# An antibody Fv against a bacterial periplasmic heavy metal sensor

The binder covers a mostly helical surface of a bacterial periplasmic heavy metal sensor, where aliphatic and aromatic side chains lie among glutamines and charged residues. Every structure and binding outcome here is computed, and none is measured.

Target sequence: MQQQRTIGLKPEQRTTITRAIQEFQTKVLDLQWQMQDETQRLTELLDKPAVDQTAALAQIDKLLAVERDVKRAHIGLLIQIKNNLTADQQARLRQVSSP

Starting Fv: VH: DVQLQESGPSLVKPSQTLSLTCSVTGDSIFSLIWSWIRKFPGNRLEYMGFVILNIYTDYNPSLKSRISITRDTSKNQYYLDLNSVTTEDTATYYCANNTLVYWGQGTLVTVSA VL: DIVLTQSPATLSVTPGNSVSLSCRASQSIGNKLHWYQQKSHESPRLLIKYASSLVSGIPSRFSGSGSGTDFTLSINSVETEDFGMYFCQQVKELLPTFGGGTKLEIK

In silico complex, binder last:
Amino acid sequence: MQQQRTIGLKPEQRTTITRAIQEFQTKVLDLQWQMQDETQRLTELLDKPAVDQTAALAQIDKLLAVERDVKRAHIGLLIQIKNNLTADQQARLRQVSSP
Amino acid sequence: DVQLQESGPSLVKPSQTLSLTCSVTGDSIFSLIWSWIRKFPGNRLEYMGFVILNIYTDYNPSLKSRISITRDTSKNQYYLDLNSVTTEDTATYYCANNTLVYWGQGTLVTVSA
Amino acid sequence: DIVLTQSPATLSVTPGNSVSLSCRASQSIGNKLHWYQQKSHESPRLLIKYASSLVSGIPSRFSGSGSGTDFTLSINSVETEDFGMYFCQQVKELLPTFGGGTKLEIK
């Protein structure tokens, strides 16, 4: 089990990270609900007795675009947090296995 | 298709540490921020805190000296430790994602002598 | 700390009637308020985001209004499935807080 460590964030680092997290939460919340809508539309297309392949494949492309944006938002937040850390703070994090 | 499941003891004695695990399955690639929330018997909800990886935590000030939220990246698990519990810590405990769209089922923890 | 005060604590209503639930913040939070519903033995469900935006899949009989410090969740023509707890949550600060809840029950 990996122990969590407080790496000594300064007040200005906390402020910057807080803003980044809030912006991320706003974006991901909207994307998660869009993903629900696009999934429902795909389900409706696939439930028809005669499935329109062109429409269904276009719909899956929309769903995949939303999923791409969710993943980019997560990676973007991680980068913003990491770049806000000092080299020493980042060195402490490398002592712990991370994907 | 993210799934969350709380686990841990349902009964804890006063002054002990309450320890819970949140297991995250499904699309877990970017499970960066996870939260713990609890609901008291009177139906009041309290946001307890969150963790980002192993680098940032923020805790409810009312709990700050007693709470620890940690992560095990190898098991995709998040942990809640609440020290020195009293009967007032009796509640249903939930883990949830950072936007509170995905929640676990909740686990009731009773603190009783 | 931002304190949210919900009123009333309990609201008894006959199905078919309309109700309004109040949430008041101790300081201005702009539109940064969410509304949740929690039924017995379930986890909370988001109904309204950012004061007035209806979440996809939530029935249109739910609506939200207000900004700053005074917020309202309205339910037009309450249905039996709507009974349960309702919570407001501020998201102006990173550590959100919840209101004390309003219990909506059958009259």

Binder residues carry H: for the heavy chain or L: for the light chain, and target residues have no prefix. Numbering is sequential along each chain. Each trial edits the running best and is compared with it.

## CDR-H1, CDR-H2 and CDR-L2

Trial 1. As a result of H:I55L/L:V55W, predicted affinity increases. In CDR-L2, valine touches only W33, whereas the broad tryptophan ring also reaches L29 and Q32. In CDR-H2, the change to leucine trades I7 and L93 for the hydrophobic helix residues L78 and I81. Either edit could bury more nonpolar surface, but the binder also shifts, and their effects cannot be separated. Both enter the running best.

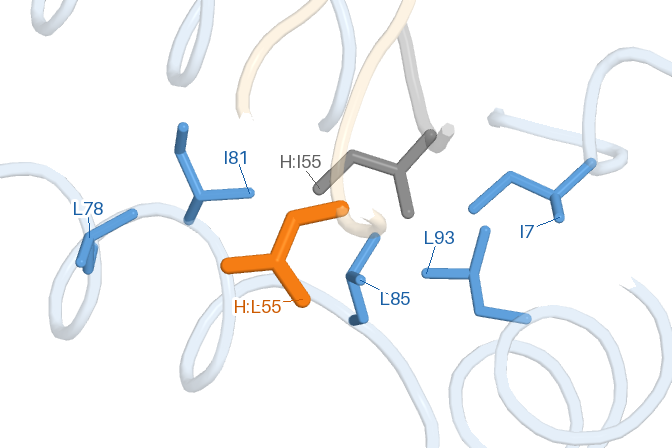
H:I55L with target I7, L78, I81, L85 and L93, showing the old side chain in gray, the new one in orange and target residues in blue. Throughout, dashed lines are the polar contacts of just the one model drawn; the text goes by what most predictions agree on, which may be fewer bonds.

Trial 2 logs H:F30R/H:D58Y. Predicted affinity for the target is maintained. In CDR-H1, phenylalanine rests against V28, Q32 and V70, while arginine only grazes H74. Neither residue at H:58 holds a lasting contact. The phenylalanine's packing therefore seems dispensable here. The running best is unchanged.

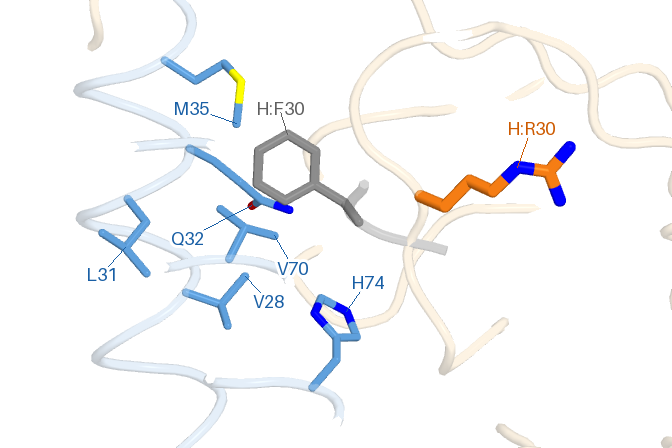
H:F30R with target V28, L31, Q32, M35, V70 and H74.

Trial 3. The modelled interface after H:I29T/L:S56V is plausibly more stable. H:I29 touches E67 and V70 and makes a backbone hydrogen bond to H74, whereas threonine merely brushes V70 and H74. L:V56 loses serine's backbone bond to Q36 but stays against W33 and Q36, and its methyl groups may suit the W33 ring better. Elsewhere, hydrogen bonds appear from the H:T57 backbone to Q4 and from H:Y102 to Q36, so the gain may be indirect. Both edits are carried forward.

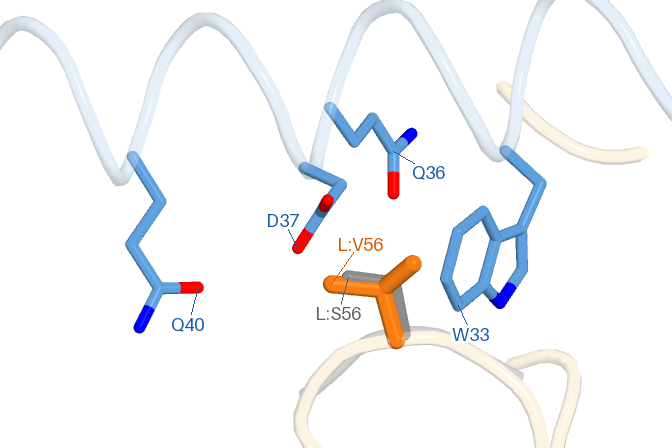
L:S56V with target W33, Q36, D37 and Q40.

Trial 4. As a result of H:L53F/L:V56A, predicted affinity decreases sharply. Phenylalanine meets L78 as leucine does, and alanine keeps W33 and Q36 while adding a backbone bond to Q36. These local contacts do not explain the drop. Hydrogen bonds lost elsewhere, from H:N98 to Q25 and H:Y102 to Q36, may contribute, despite a new salt bridge between H:D58 and R14. Neither edit is kept.

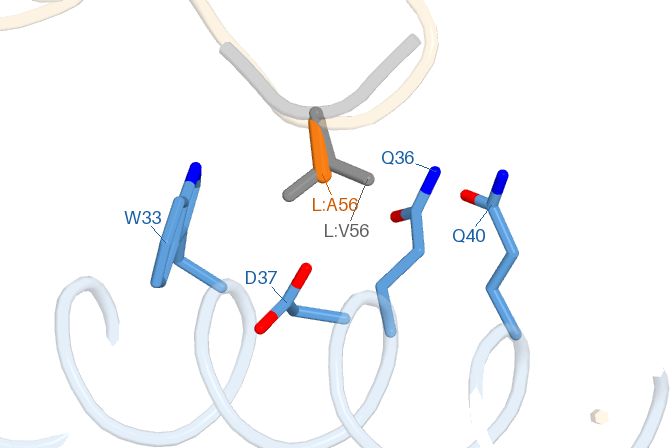
L:V56A with target W33, Q36, D37 and Q40.

Trial 5 logs H:F30V/L:L94I. Computed affinity is maintained. H:F30 now lies against K71 and H74, with a backbone bond to H74, and valine gives up those contacts. In CDR-L3, isoleucine keeps leucine's hold on T18 and I21 and adds Q22, as suits an exchange between similar aliphatic side chains. The running best stands.

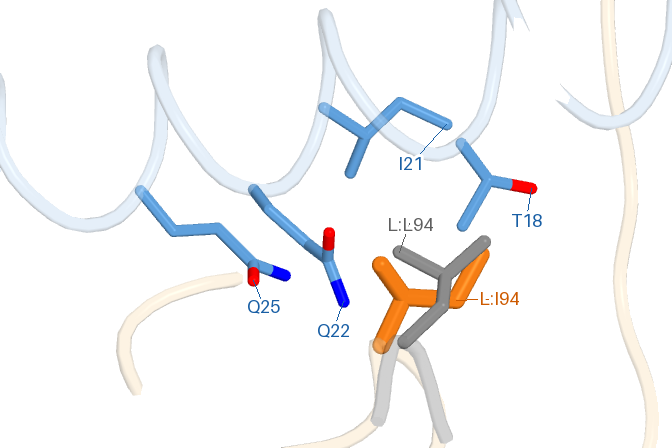
L:L94I with target T18, I21, Q22 and Q25.

Trial 6. The modelled interface after H:I52V/L:W55V is plausibly much less stable. L:W55 spans L29, Q32, W33 and Q36 and hydrogen-bonds to Q36, while valine just reaches D37. Shortening H:I52 keeps I21 but loses I81, and the binder moves. Removing the large ring from the helix face is the likelier cause, though neither edit is isolated. Both are discarded.

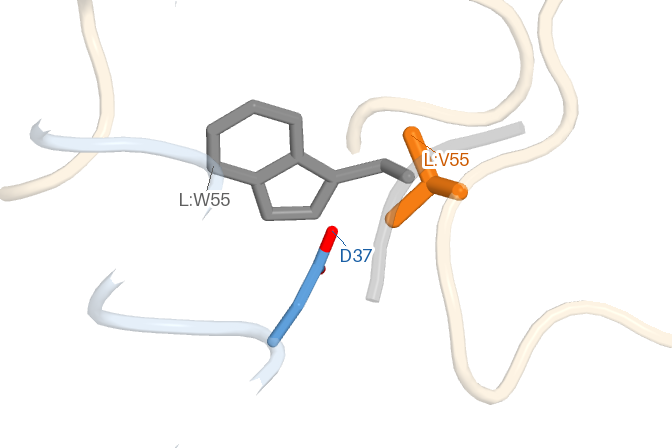
L:W55V with target D37, the old binder overlaid on the new pose.

## CDR-H3, CDR-L3 and the surrounding loops

Trial 7. As a result of H:L32M/H:F50N/L:E93M, predicted affinity decreases. Methionine at H:32 exchanges L78 for F24, V70 and H74. The H:F50 ring covers I21, but the smaller, polar asparagine only skims Q25, and L:M93 loses glutamate's faint contact with Q22. The binder shifts, and H:I52 leaves I21 and I81. Uncovering this hydrophobic patch may account for the decline. The edits are dropped.

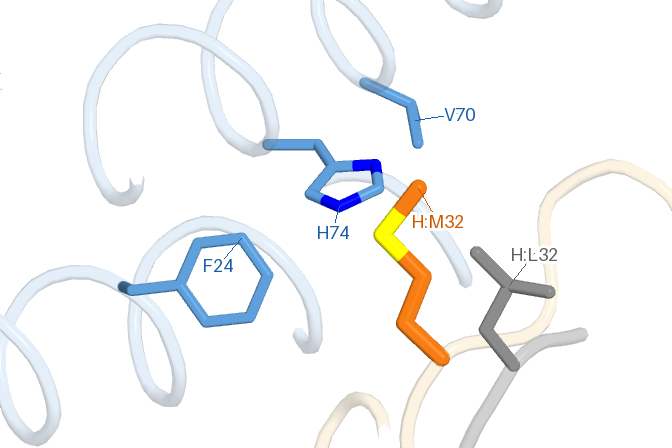
H:L32M with target F24, V70 and H74, the old binder overlaid on the new pose.

Trial 8 logs H:Y59E/H:V101G/H:Y102F. Predicted affinity is greatly worsened. Glutamate at H:59 touches Q2 as tyrosine does. In CDR-H3, glycine loses valine's marginal contacts with L29, Q32 and Q36. Phenylalanine, lacking the tyrosine hydroxyl, loses the bond to Q36 and also leaves Q32. As the binder moves, the bonds from H:N98 to Q25 and H:T99 to Q32 break, suggesting that the loop loses its grip on the glutamines. None of the edits is kept.

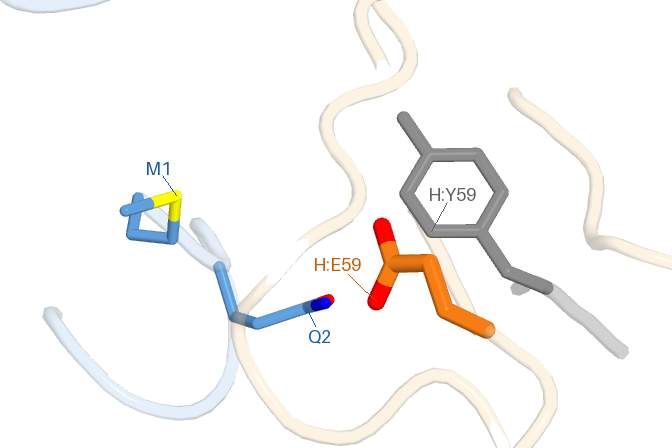
H:Y59E with target M1 and Q2.

Trial 9. The modelled interface after H:S28T/H:Y102P is plausibly far less stable. Neither residue at H:28 engages the target consistently. Proline loses tyrosine's contact with Q32 and its bond to Q36, and may constrain the backbone too. The binder shifts again, shedding bonds to Q4 and Q25. Together with trial 8, this points to a role for H:Y102. The running best stays.

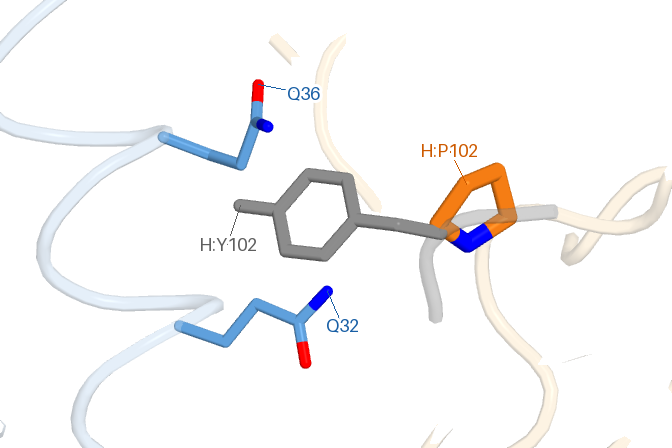
H:Y102P with target Q32 and Q36.

Trial 10. As a result of H:V101I/L:K92R/L:L94K, expected affinity decreases. Isoleucine turns valine's glancing contacts into packing against W33 and Q36, but L:R92 lacks lysine's backbone bond to Q22. At L:94, leucine covers T18 and I21, whereas lysine lies along Q25 and bonds to T26. A charged tip probably suits I21 poorly, although the binder adopts a different pose, which obscures individual effects. The edits are discarded.

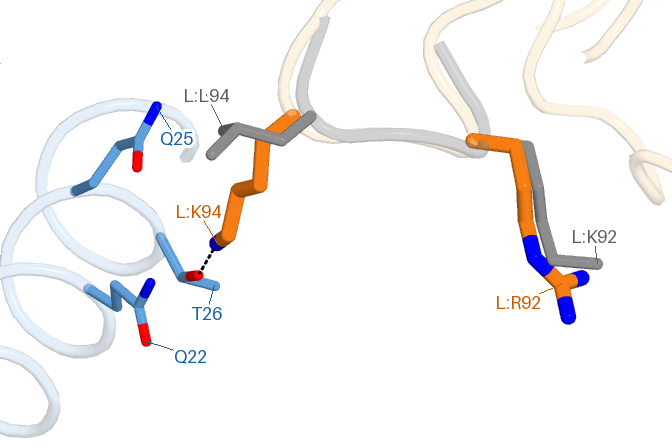
L:L94K and L:K92R with target Q22, Q25 and T26, the old binder overlaid on the new pose.

Trial 11 logs H:F30Y/L:W55V. Computed affinity is greatly worsened. Tyrosine touches V70 in place of phenylalanine's K71 and H74. Valine retains only W33 from tryptophan's footprint, and the bonds to Q36 from both L:W55 and H:Y102 disappear. Since H:30 tolerates other replacements and trial 6 also removes this tryptophan, L:W55V is the likelier cause. Neither edit is kept.

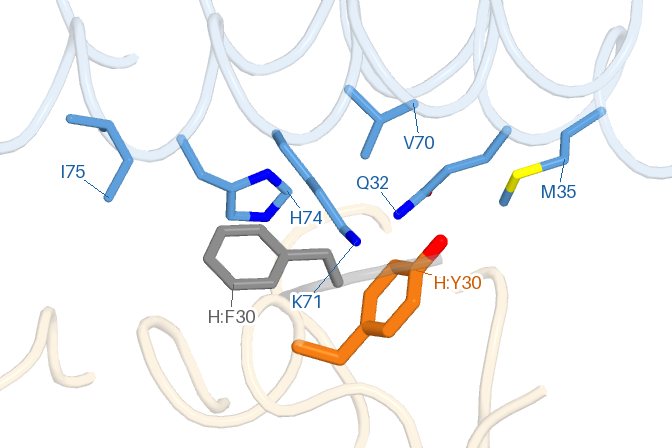
H:F30Y with target Q32, M35, V70, K71, H74 and I75.

## CDR-H2 and the surface around I21 and L78

Trial 12. The modelled interface after H:Y56W/L:L94W is plausibly much less stable. H:Y56 touches Q4, I17 and I21, while its replacement meets M1, T18 and I21. L:W94 sits on Q22 and Q25 instead of leucine's T18 and I21. Elsewhere, H:L32 and H:L55 lose L78, and H:I52 loses I81. Enlarging both residues beside I21 may crowd the site and loosen nearby packing. The pair is dropped.

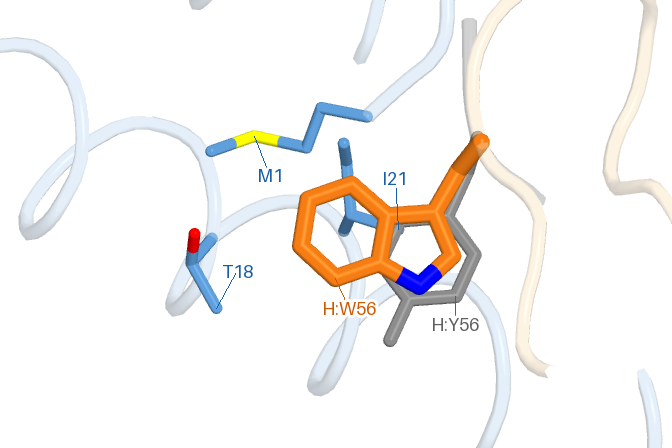
H:Y56W with target M1, T18 and I21, the old binder overlaid on the new pose.

Trial 13. After H:L32M/H:D58N/L:Y50N, predicted affinity holds. Methionine keeps L78 and adds H74 and I75, while H:58 grazes Q4 either way. L:N50 loses tyrosine's bond to T26 and its contact with L29. The gains and losses may cancel, or may each be small. This also makes H:L32M a less likely cause of the decline in trial 7. The running best is unchanged.

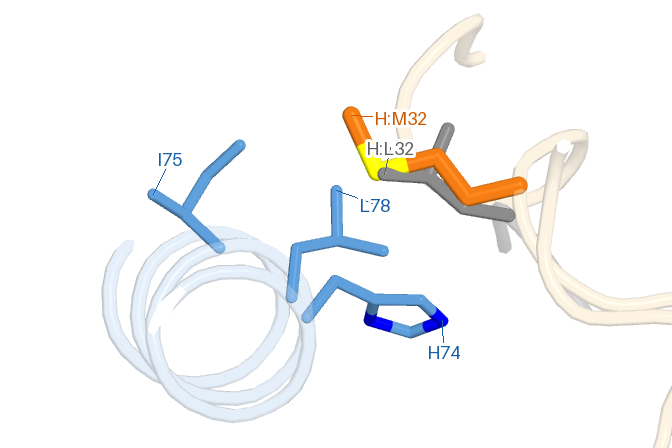
H:L32M with target H74, I75 and L78.

Trial 14 logs H:Y56W/H:T57L/H:T99N. Predicted affinity is improved. Tryptophan keeps tyrosine's I17 and I21, leaves Q4, and reaches L9, I81, L85 and L93, an aliphatic pocket suited to a large ring. H:L57 trades threonine's contact with Q3 and bonds to Q4 for V96 and S97. H:N99 stays on Q25 and L29, loses V28 and the Q32 bond, and bonds to the Q25 backbone. The same tryptophan sits differently in trial 12, so its value seems to depend on the accompanying edits. All three are carried forward.

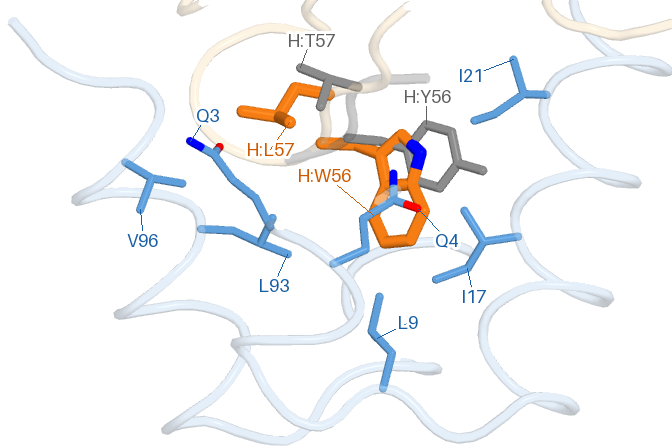
H:Y56W and H:T57L with target Q3, Q4, L9, I17, I21, L93 and V96.

Trial 15. The modelled interface after H:I52V/L:L54F is plausibly as stable as before. Valine touches I81 instead of isoleucine's I21, while H:L55 loses I81. L:54 bonds to W33 through its backbone, which either residue can supply. Tolerance of H:I52V here supports attributing the drop in trial 6 to L:W55V, though CDR-H2 has since changed. The running best stands.

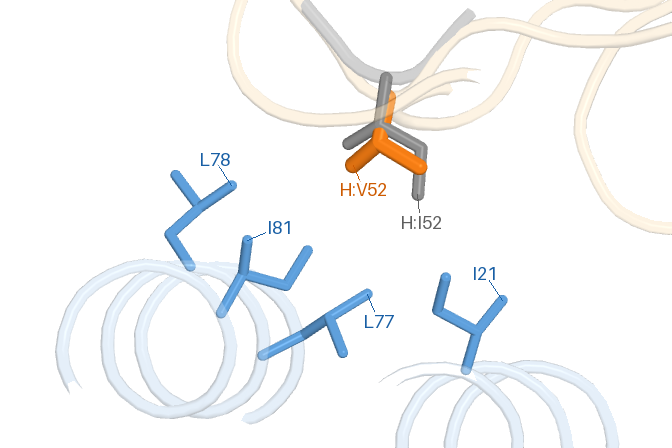
H:I52V with target I21, L77, L78 and I81.

Trial 16. As a result of H:L53I/H:D58F, predicted affinity decreases. Isoleucine keeps L78, and phenylalanine reaches I21 where aspartate touches M1. However, H:N54 loses its contact with R94 and its hydrogen bonds to S97. Either edit may reshape the loop enough to cost more than the new hydrophobic contact returns. Neither is kept.

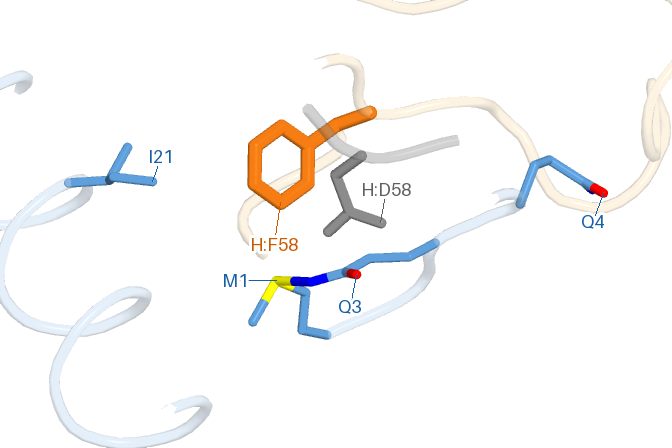
H:D58F with target M1, Q3, Q4 and I21.

## The whole interface

The overall best design comes from trial 14 and is predicted to bind far better than the start, with a confidently modelled interface. It carries H:I29T/H:I55L/H:Y56W/H:T57L/H:T99N/L:V55W/L:S56V.

Final Fv: VH: DVQLQESGPSLVKPSQTLSLTCSVTGDSTFSLIWSWIRKFPGNRLEYMGFVILNLWLDYNPSLKSRISITRDTSKNQYYLDLNSVTTEDTATYYCANNNLVYWGQGTLVTVSA VL: DIVLTQSPATLSVTPGNSVSLSCRASQSIGNKLHWYQQKSHESPRLLIKYASSLWVGIPSRFSGSGSGTDFTLSINSVETEDFGMYFCQQVKELLPTFGGGTKLEIK

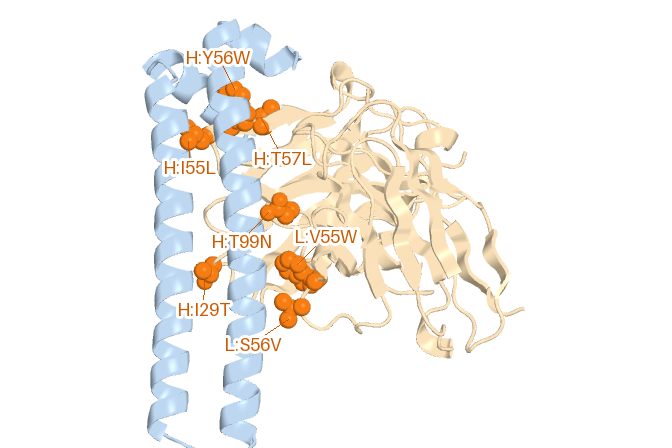
The final complex, with the target in pale blue, the binder in pale orange and side chains that differ from the start as orange spheres.

The predictions favor a binder anchored in two regions. On the helix face from L29 to Q36, they favor tryptophan at L:55, valine beside it at L:56, and tyrosine at H:102 to hydrogen-bond with Q36. On the hydrophobic surface around I17, I21, L78 and I81, they favor tryptophan at H:56, leucines at H:53 and H:55, and medium-sized aliphatic residues at H:52 and L:94. H:W56 is favored in company with H:L57 and H:N99, while polar H:N54 holds the target's tail at S97 and S98.

The changes to avoid are shrinking L:55, replacing H:Y102, and putting charge or bulk at L:94. Swapping H:L53 or making H:50 polar also accompanies weaker predicted binding, whereas H:30 and H:32 appear more forgiving. Because every trial combines edits, these preferences for single positions remain inferences.